# Mutating a minibinder against a Streptomyces hydrolase

The target is an HAD-IA family hydrolase from an unclassified Streptomyces.

Target sequence: MTTETTSLRNLVIFDLDGTLIDSQRVMTSSFRLAYAQTVGPGEAPVGEFLKRLGQPFPDILNELGLPGEMYEVFRQLSSARVADVVTIPEAIEACHRLRAIGVDSAVITGKDRRRTEEILAHLAIGDLFSGLVAGDDDMPGKPAPDGVLALCERQGVAPGQTVVVGDSWVDIAAGFAAGARTVACGWGMGTKAELRGAQPDVYIAHPTELFGCLHGMLAQRSVPTTSDFAS

Starting minibinder: MKKKKFKDLSESQKELVISFALVLLSAYAGKMIEEKDIEKFSPELREAFERLLDRIVENKRSVSPEEIKELVRRIR

Predicted complex (target, then binder):
Amino acid sequence: MTTETTSLRNLVIFDLDGTLIDSQRVMTSSFRLAYAQTVGPGEAPVGEFLKRLGQPFPDILNELGLPGEMYEVFRQLSSARVADVVTIPEAIEACHRLRAIGVDSAVITGKDRRRTEEILAHLAIGDLFSGLVAGDDDMPGKPAPDGVLALCERQGVAPGQTVVVGDSWVDIAAGFAAGARTVACGWGMGTKAELRGAQPDVYIAHPTELFGCLHGMLAQRSVPTTSDFAS
Amino acid sequence: MKKKKFKDLSESQKELVISFALVLLSAYAGKMIEEKDIEKFSPELREAFERLLDRIVENKRSVSPEEIKELVRRIR
Repeated sequence: MTTETTSLRNLVIFDLDGTLIDSQRVMTSSFRLAYAQTVGPGEAPVGEFLKRLGQPFPDILNELGLPGEMYEVFRQLSSARVADVVTIPEAIEACHRLRAIGVDSAVITGKDRRRTEEILAHLAIGDLFSGLVAGDDDMPGKPAPDGVLALCERQGVAPGQTVVVGDSWVDIAAGFAAGARTVACGWGMGTKAELRGAQPDVYIAHPTELFGCLHGMLAQRSVPTTSDFAS
Repeated sequence: MKKKKFKDLSESQKELVISFALVLLSAYAGKMIEEKDIEKFSPELREAFERLLDRIVENKRSVSPEEIKELVRRIR
């Protein structure tokens, strides 16, 4: 479409878990149970798992030296509990408001496509998003920039007109590496210190701030070039 | 106005710059690269990493993807 190449369209790419939805209890319990079934009765390395959240689960397993067969067990256990996943209401409201002003939204997630689509259908929020990159897509996952770049290309929006929103350092890294602007969300899994270390363009502590932050950023045409390390 | 270098930063500021450098390396490696991995760098790799730190302090957006990818290849 010629309009995509001649107009300044905007795209907001959201992480799912910890940003738009609260799935932490489901993921943590599913991880512990999958570990018990495939590795044994020892203590599951939940802390190391949480540090890597946002990456595709098979990549997490590989980094932790855990058996690949945990993946399917984890997927089955978490899918059985889809009803326990809830929205973060103010974040979903921000997505509705973005749609109302003509801003496209998309999802990037370390979660596999099937479970992602199940969750979006269960919560009846799938119509808010015009694109999806899942953890099992045939490309490097977060923190690599490939998913962000793929969504930018599919939507016809330059990375400089794109904002990546997430609660983990992997979201910020992926957005930065793609050339997008980045918003860190303090209500999810990443600590403020971890998120600050990833140097997002904006940090917001509460989901009520999300739309105002995005609306203000979308009025700008380029990523700031100043160094913030002295502050 | 004199440009700051990594060595001129406070300890808390240095931690932030190192954290960001590790985030950049992790993005292009496709996996987490941690501060403990820095301890294993060869002298040549450590020198290149220190130049990256100075570039980040000067302007984090000036660091090219090609430079980061080259460092990632050398970490192996």

All structures and binding effects here are predictions from computer models, not measurements.

## 1. Lys60Pro

The binder's Lys60, in a loop, lay against the target's Phe176 and hydrogen-bonded to the backbone of Gln199. Proline reduced predicted binding, so the start remained the working design. The mutant could not be placed reliably on the target, perhaps because proline lacks lysine's reach and cannot donate a hydrogen bond.

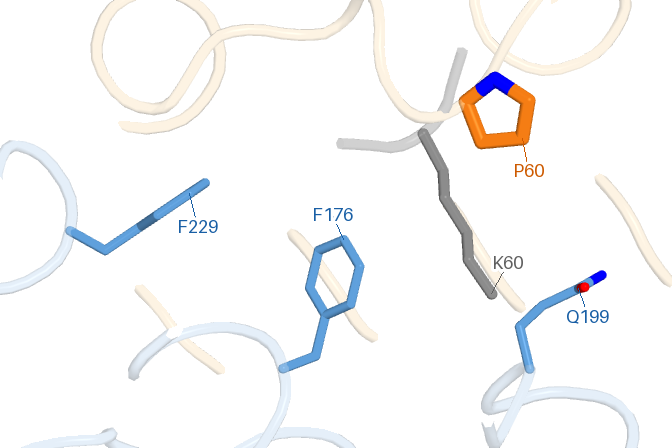
Lys60Pro beside Phe176, Gln199 and Phe229, with the old side chain gray, the new one orange and target residues blue. Each close-up shows one of several predicted models, with close polar atoms joined by dashes; only those that persist from model to model count as bonds in the text.

## 2. Met32Val + Asn59Asp

Both binder residues sat in loops: Met32 touched the target's Lys51 and Trp169, while Asn59 grazed Thr225. Predicted binding improved, and this mutant became the working design.

Val32 kept the Trp169 contact and traded Lys51 for Glu63, while Asp59 had no consistent partner. A compact hydrophobic side chain may fit well beside the tryptophan, but either mutation could have supplied the gain.

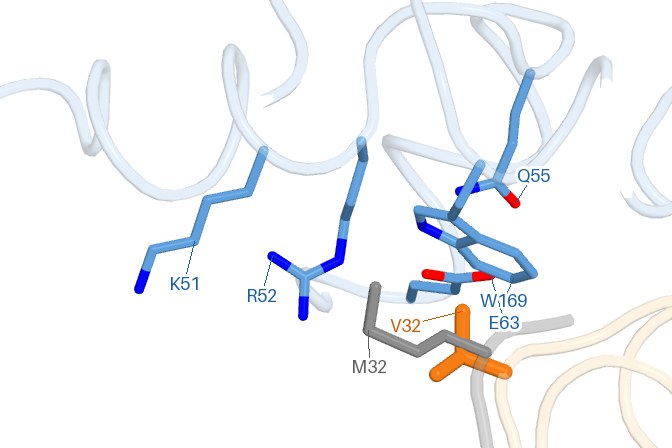
Met32Val with target residues Lys51, Arg52, Gln55, Glu63 and Trp169.

## 3. Leu16Ala

Leu16, in the binder's first helix, rested against the target's Arg196. Shortening it was expected to hurt, and the mutation was dropped. Ala16 only brushed Gln199, probably being too short to cover the nonpolar stretch of the arginine side chain.

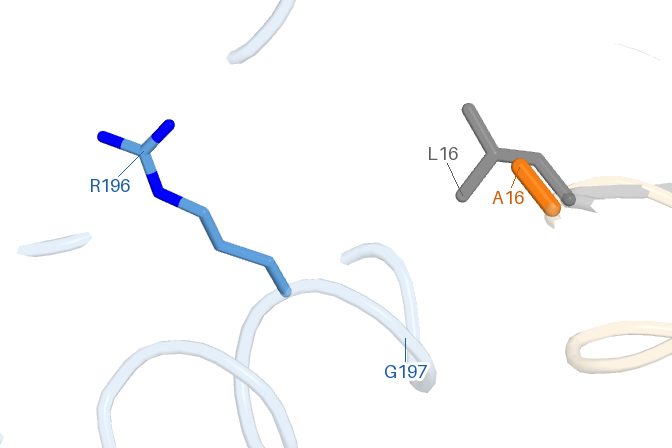
Leu16Ala near the target's Arg196 and Gly197.

## 4. Leu24Phe

Farther along that helix, Leu24 leaned on the target's Phe176. Phenylalanine was predicted to be very harmful and was not kept. No dependable bound arrangement emerged, suggesting that leucine's shape mattered here, beyond simply being hydrophobic.

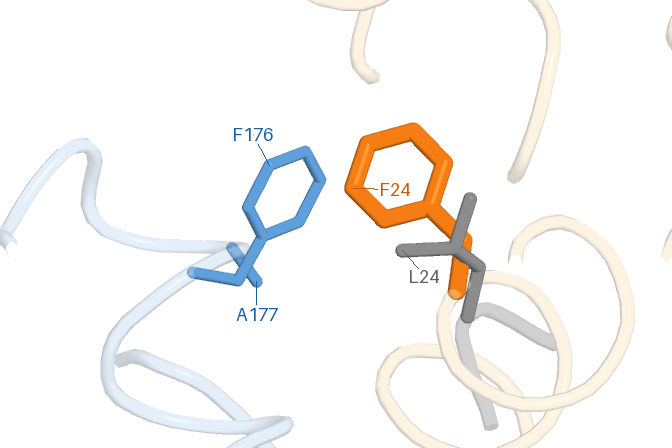
Leu24Phe with the target's Phe176 and Ala177.

## 5. Tyr28Phe + Lys60Asn

Tyr28, in the first helix, touched the target's Ala177 and hydrogen-bonded to its backbone; Lys60 contacted Phe176 and Gln199. Predicted binding fell sharply, and the pair was discarded.

The model left the binder's position uncertain. Losing the tyrosine hydroxyl and shortening residue 60 could each have broken a hydrogen bond to the target's backbone.

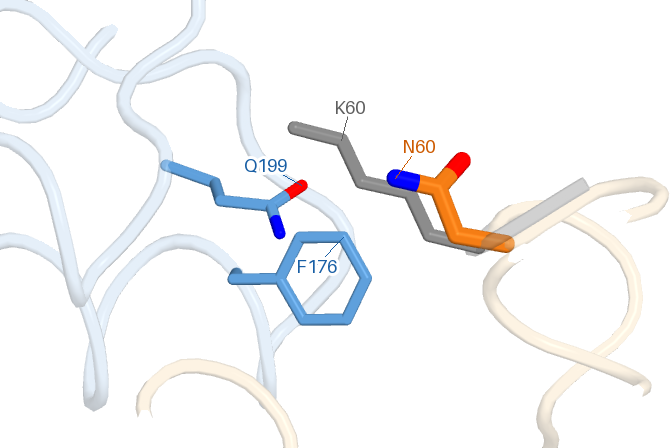
Lys60Asn, overlaid on the earlier design's pose, with the target's Phe176 and Gln199.

## 6. Leu16Glu + Lys60Leu

This mutant replaced the binder's contact with Arg196 at position 16 and those with Phe176 and Gln199 at position 60. It was expected to reduce affinity greatly and was set aside.

No convincing complex formed in the model. Glutamate might have paired with Arg196, but it offers less nonpolar surface, and leucine's side chain cannot hydrogen-bond. Their separate effects were unknown.

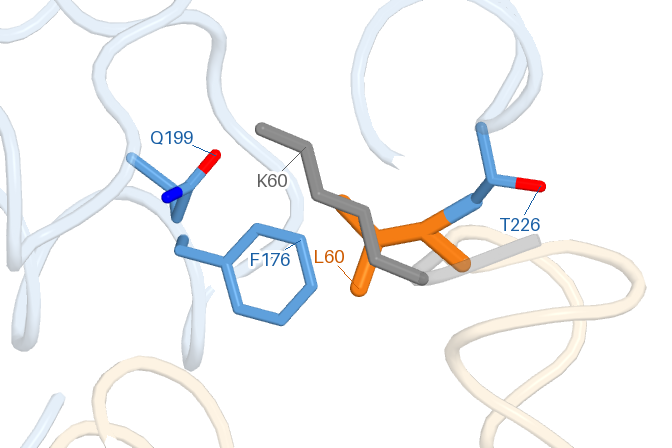
Lys60Leu among target residues Phe176, Gln199 and Thr226.

## 7. Lys31Arg

The binder's loop residue Lys31 touched the target's Glu63 at the start but had no regular partner in the working design. Arginine was expected to enhance affinity and was carried forward. It made only glancing contact with Glu63. Its broad, positive tip may suit that acidic neighbor, though no salt bridge appeared.

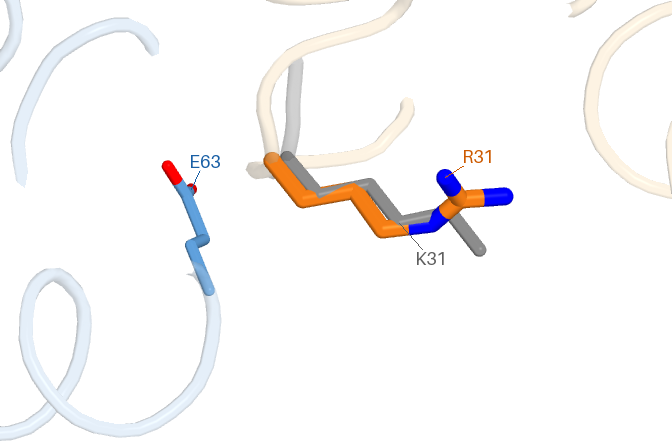
Lys31Arg and the target's Glu63.

## 8. Arg61Val

Arg61, in a binder loop, lay against the target's Phe176 and formed a salt bridge with Asp201. With valine, predicted binding was much reduced, so arginine stayed. The mutant had no reliable placement, plausibly because a short, neutral side chain could neither span the ring nor pair with the aspartate.

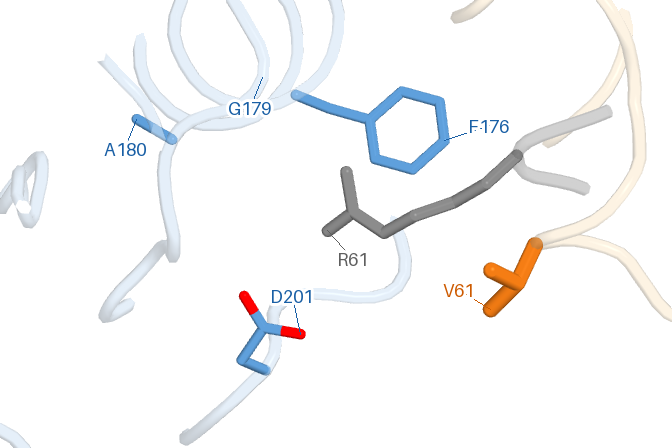
Arg61Val with the target's Phe176, Gly179, Ala180 and Asp201.

## 9. Glu58Lys

Glu58, in the binder's third helix, had no lasting contact with the target. Reversing its charge was predicted to be harmful, and the working design stood. Lys58 found no partner either, so the contacts did not explain the loss.

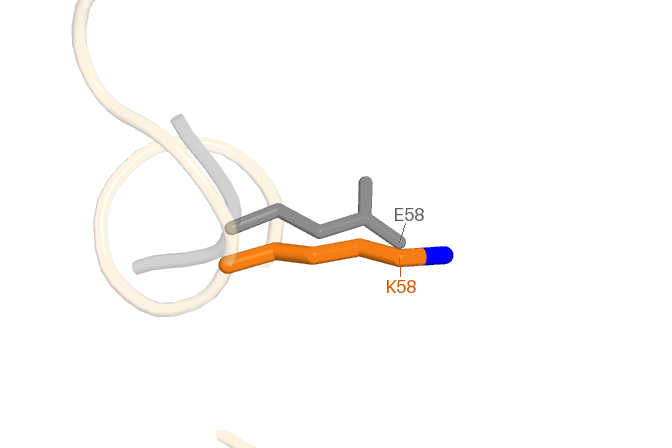
Glu58Lys, with no target residue close enough to draw.

## 10. Phe20Tyr + Arg61Glu

Phe20, in the first helix, nestled against the target's Phe176, Ala198 and Gln199, with a backbone-to-backbone hydrogen bond to Gly197. Arg61 contacted Phe176 and Asp201. Mutating both was expected to hurt badly, and neither change was retained.

The binding arrangement became uncertain. Glutamate would likely repel Asp201, and tyrosine's hydroxyl might crowd its neighbors, but this mutant could not separate the two effects.

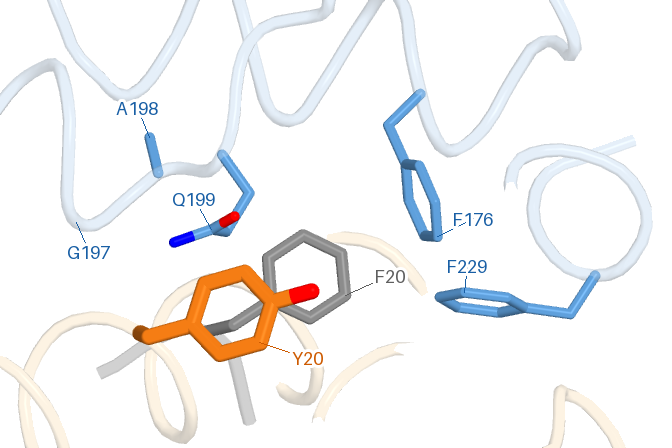
Phe20Tyr with target residues Phe176, Gly197, Ala198, Gln199 and Phe229.

## 11. Ser19Leu + Lys60Pro

Ser19, in the first helix, sat against the target's Gly197. Lys60 touched Phe176 and by now made a further hydrogen bond to Gln199, besides the one to its backbone. Predicted binding dropped steeply, and the pair was rejected.

The model could not settle on a complex. Proline had already been unfavorable alone in the starting design, and leucine may also have been too bulky for the close approach to Gly197.

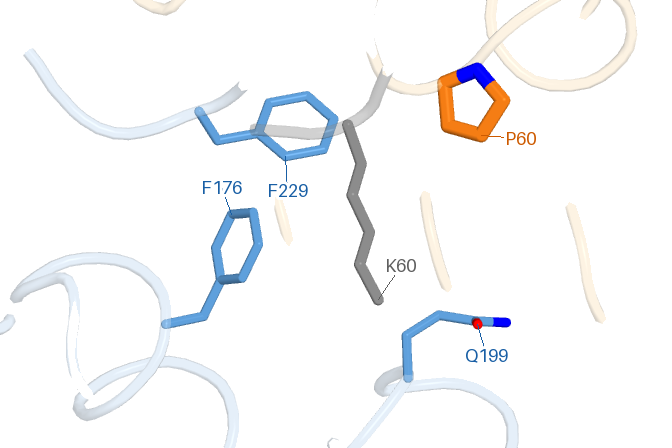
Lys60Pro near the target's Phe176, Gln199 and Phe229.

## 12. Phe20Tyr

Here the only change was a hydroxyl on the binder ring that met Phe176, Ala198 and Gln199. It was predicted to be very harmful, and phenylalanine stayed.

Again there was no trustworthy placement, so tyrosine did not need Arg61Glu to disrupt the modelled interface. The site may lack room or a hydrogen-bond partner for a polar group.

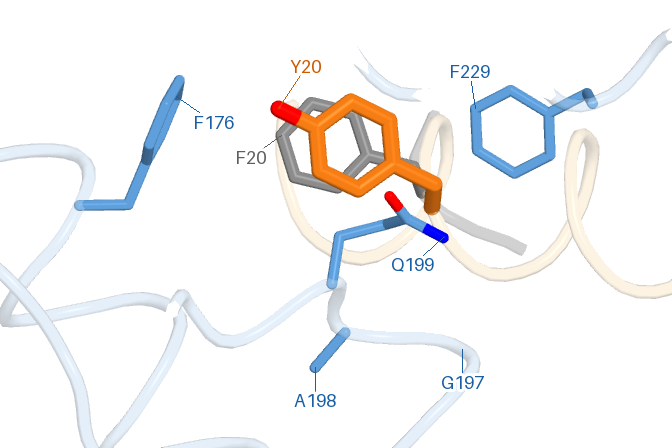
Phe20Tyr beside the target's Phe176, Gly197, Ala198, Gln199 and Phe229.

## 13. Arg61Ala

This mutation trimmed the binder side chain that touched Phe176 and paired with Asp201. Expected affinity fell a long way, leaving the working design as it was. Ala61 held neither contact. Together with valine, this suggested that the position needed arginine's length, its charge or both.

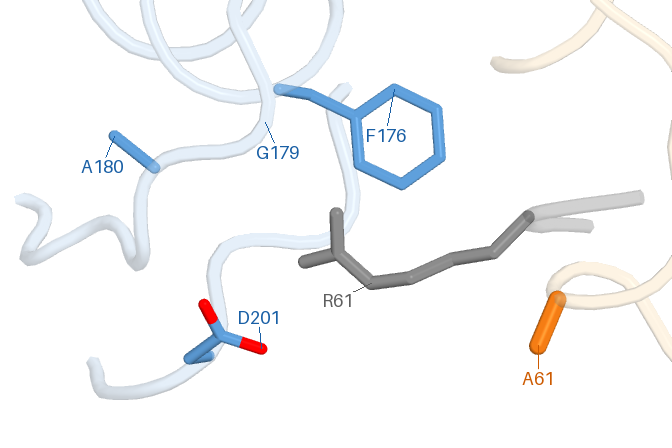
Arg61Ala near target residues Phe176, Gly179, Ala180 and Asp201.

## 14. Phe20Tyr + Lys60Tyr

The binder's Phe20 and Lys60 both contacted the target's Phe176 and Gln199. Two tyrosines greatly reduced predicted binding and were not adopted. The complex could not be modelled with confidence. Since Phe20Tyr alone had done the same, little could be inferred about Tyr60.

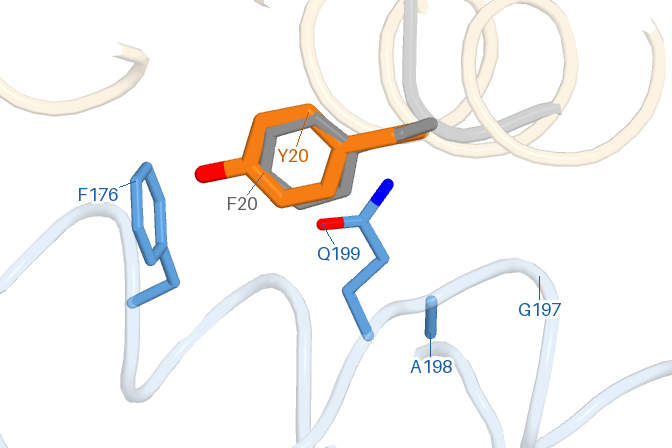
Phe20Tyr, overlaid on the earlier design's pose, with the target's Phe176, Gly197, Ala198 and Gln199.

## 15. Ile68Val

Ile68, in the binder's fourth helix, made no consistent contact with the target. Valine was predicted to be helpful and joined the working design. It had no target partner either. A shift in the binder's own packing was possible, but the interface offered no explanation.

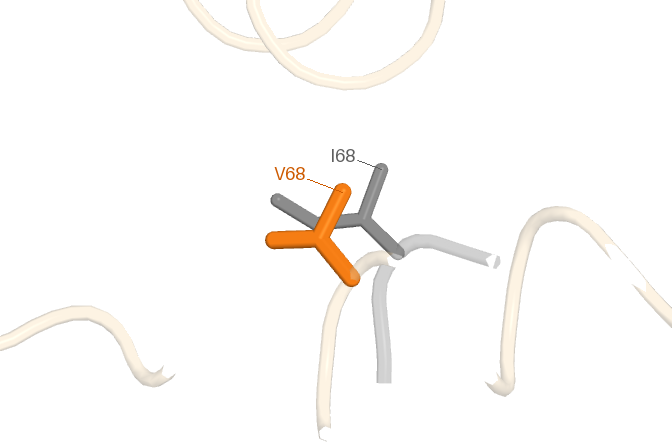
Ile68Val, with no target residue near enough to show.

## 16. Leu24Gly

This mutation removed the first-helix side chain resting on the target's Phe176. Predicted binding suffered heavily, so leucine was retained.

The mutant's position was unresolved. Glycine offers the ring no side chain and tends to destabilize helices. With phenylalanine also unfavorable, the site seemed to prefer a medium-sized aliphatic residue.

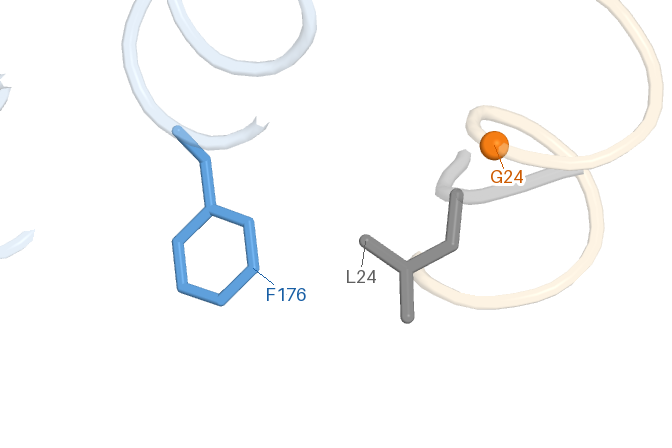
Leu24Gly, overlaid on the earlier design's pose, beside the target's Phe176.

## 17. Ser19Gly

The binder's Ser19 lay close against the target's Gly197. Glycine was expected to reduce affinity severely and was passed over. No reliable complex emerged. Even this small side chain may have provided a needed contact, or glycine may have loosened the helix next to Phe20.

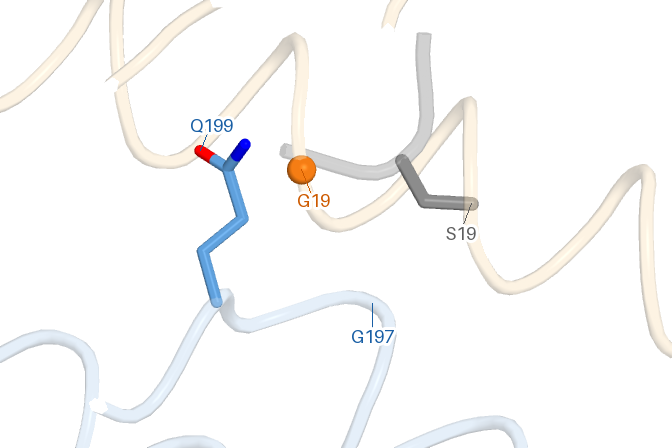
Ser19Gly with the target's Gly197 and Gln199.

## 18. Phe20Ser

Serine replaced the binder ring lying among Phe176, Ala198 and Gln199. The predicted loss of binding was large, and the mutation was dropped.

The binder again lacked a dependable placement. Serine could in principle keep the backbone hydrogen bond to Gly197, so both substitutions at this position pointed to a need for a large, fully nonpolar side chain.

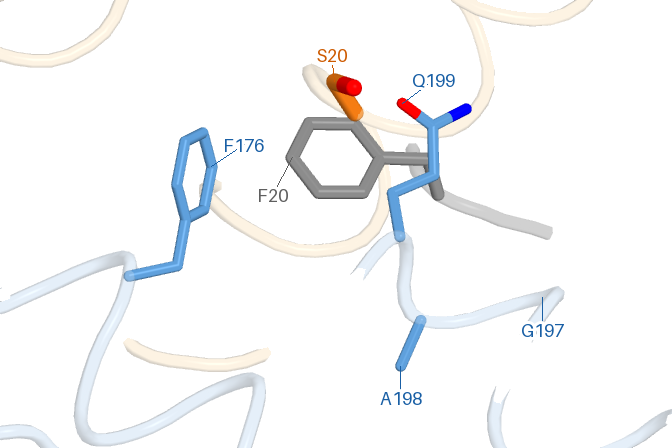
Phe20Ser with the target's Phe176, Gly197, Ala198 and Gln199.

## The final design

The best design carried Lys31Arg + Met32Val + Asn59Asp + Ile68Val. Its predicted binding was far better than the start's, and its interface was modelled with confidence.

Final sequence: MKKKKFKDLSESQKELVISFALVLLSAYAGRVIEEKDIEKFSPELREAFERLLDRIVEDKRSVSPEEVKELVRRIR

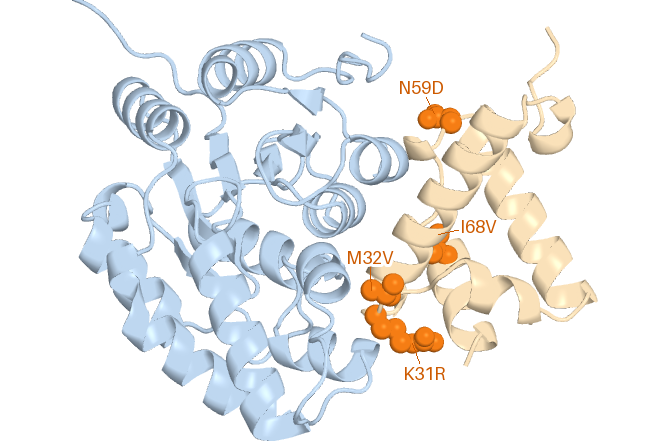
The final complex, with the target pale blue, the binder pale orange and side chains that differ from the start as orange spheres.

## What this target wants

The predictions favor surrounding the target's Phe176 with four binder residues: Phe20 and Leu24 for nonpolar fit, and the long, positive Lys60 and Arg61, which also reach Gln199 and Asp201, respectively. They also favor Leu16 against Arg196 and Ser19 against Gly197.

The binder's Val23, Ser26 and Ala27 covered the patch around the target's Trp169 and Ala173 but were never varied. Tyr28, hydrogen-bonded to Ala177, changed only as part of a pair. The gains came outside the Phe176 cluster: Arg31 near Glu63, Val32 together with Asp59, and the unexplained Val68.

The predictions argue against polar side chains at binder position 20, glycine at 19 or 24, phenylalanine at 24, alanine at 16, lysine at 58, proline at 60, and short, neutral residues at 61.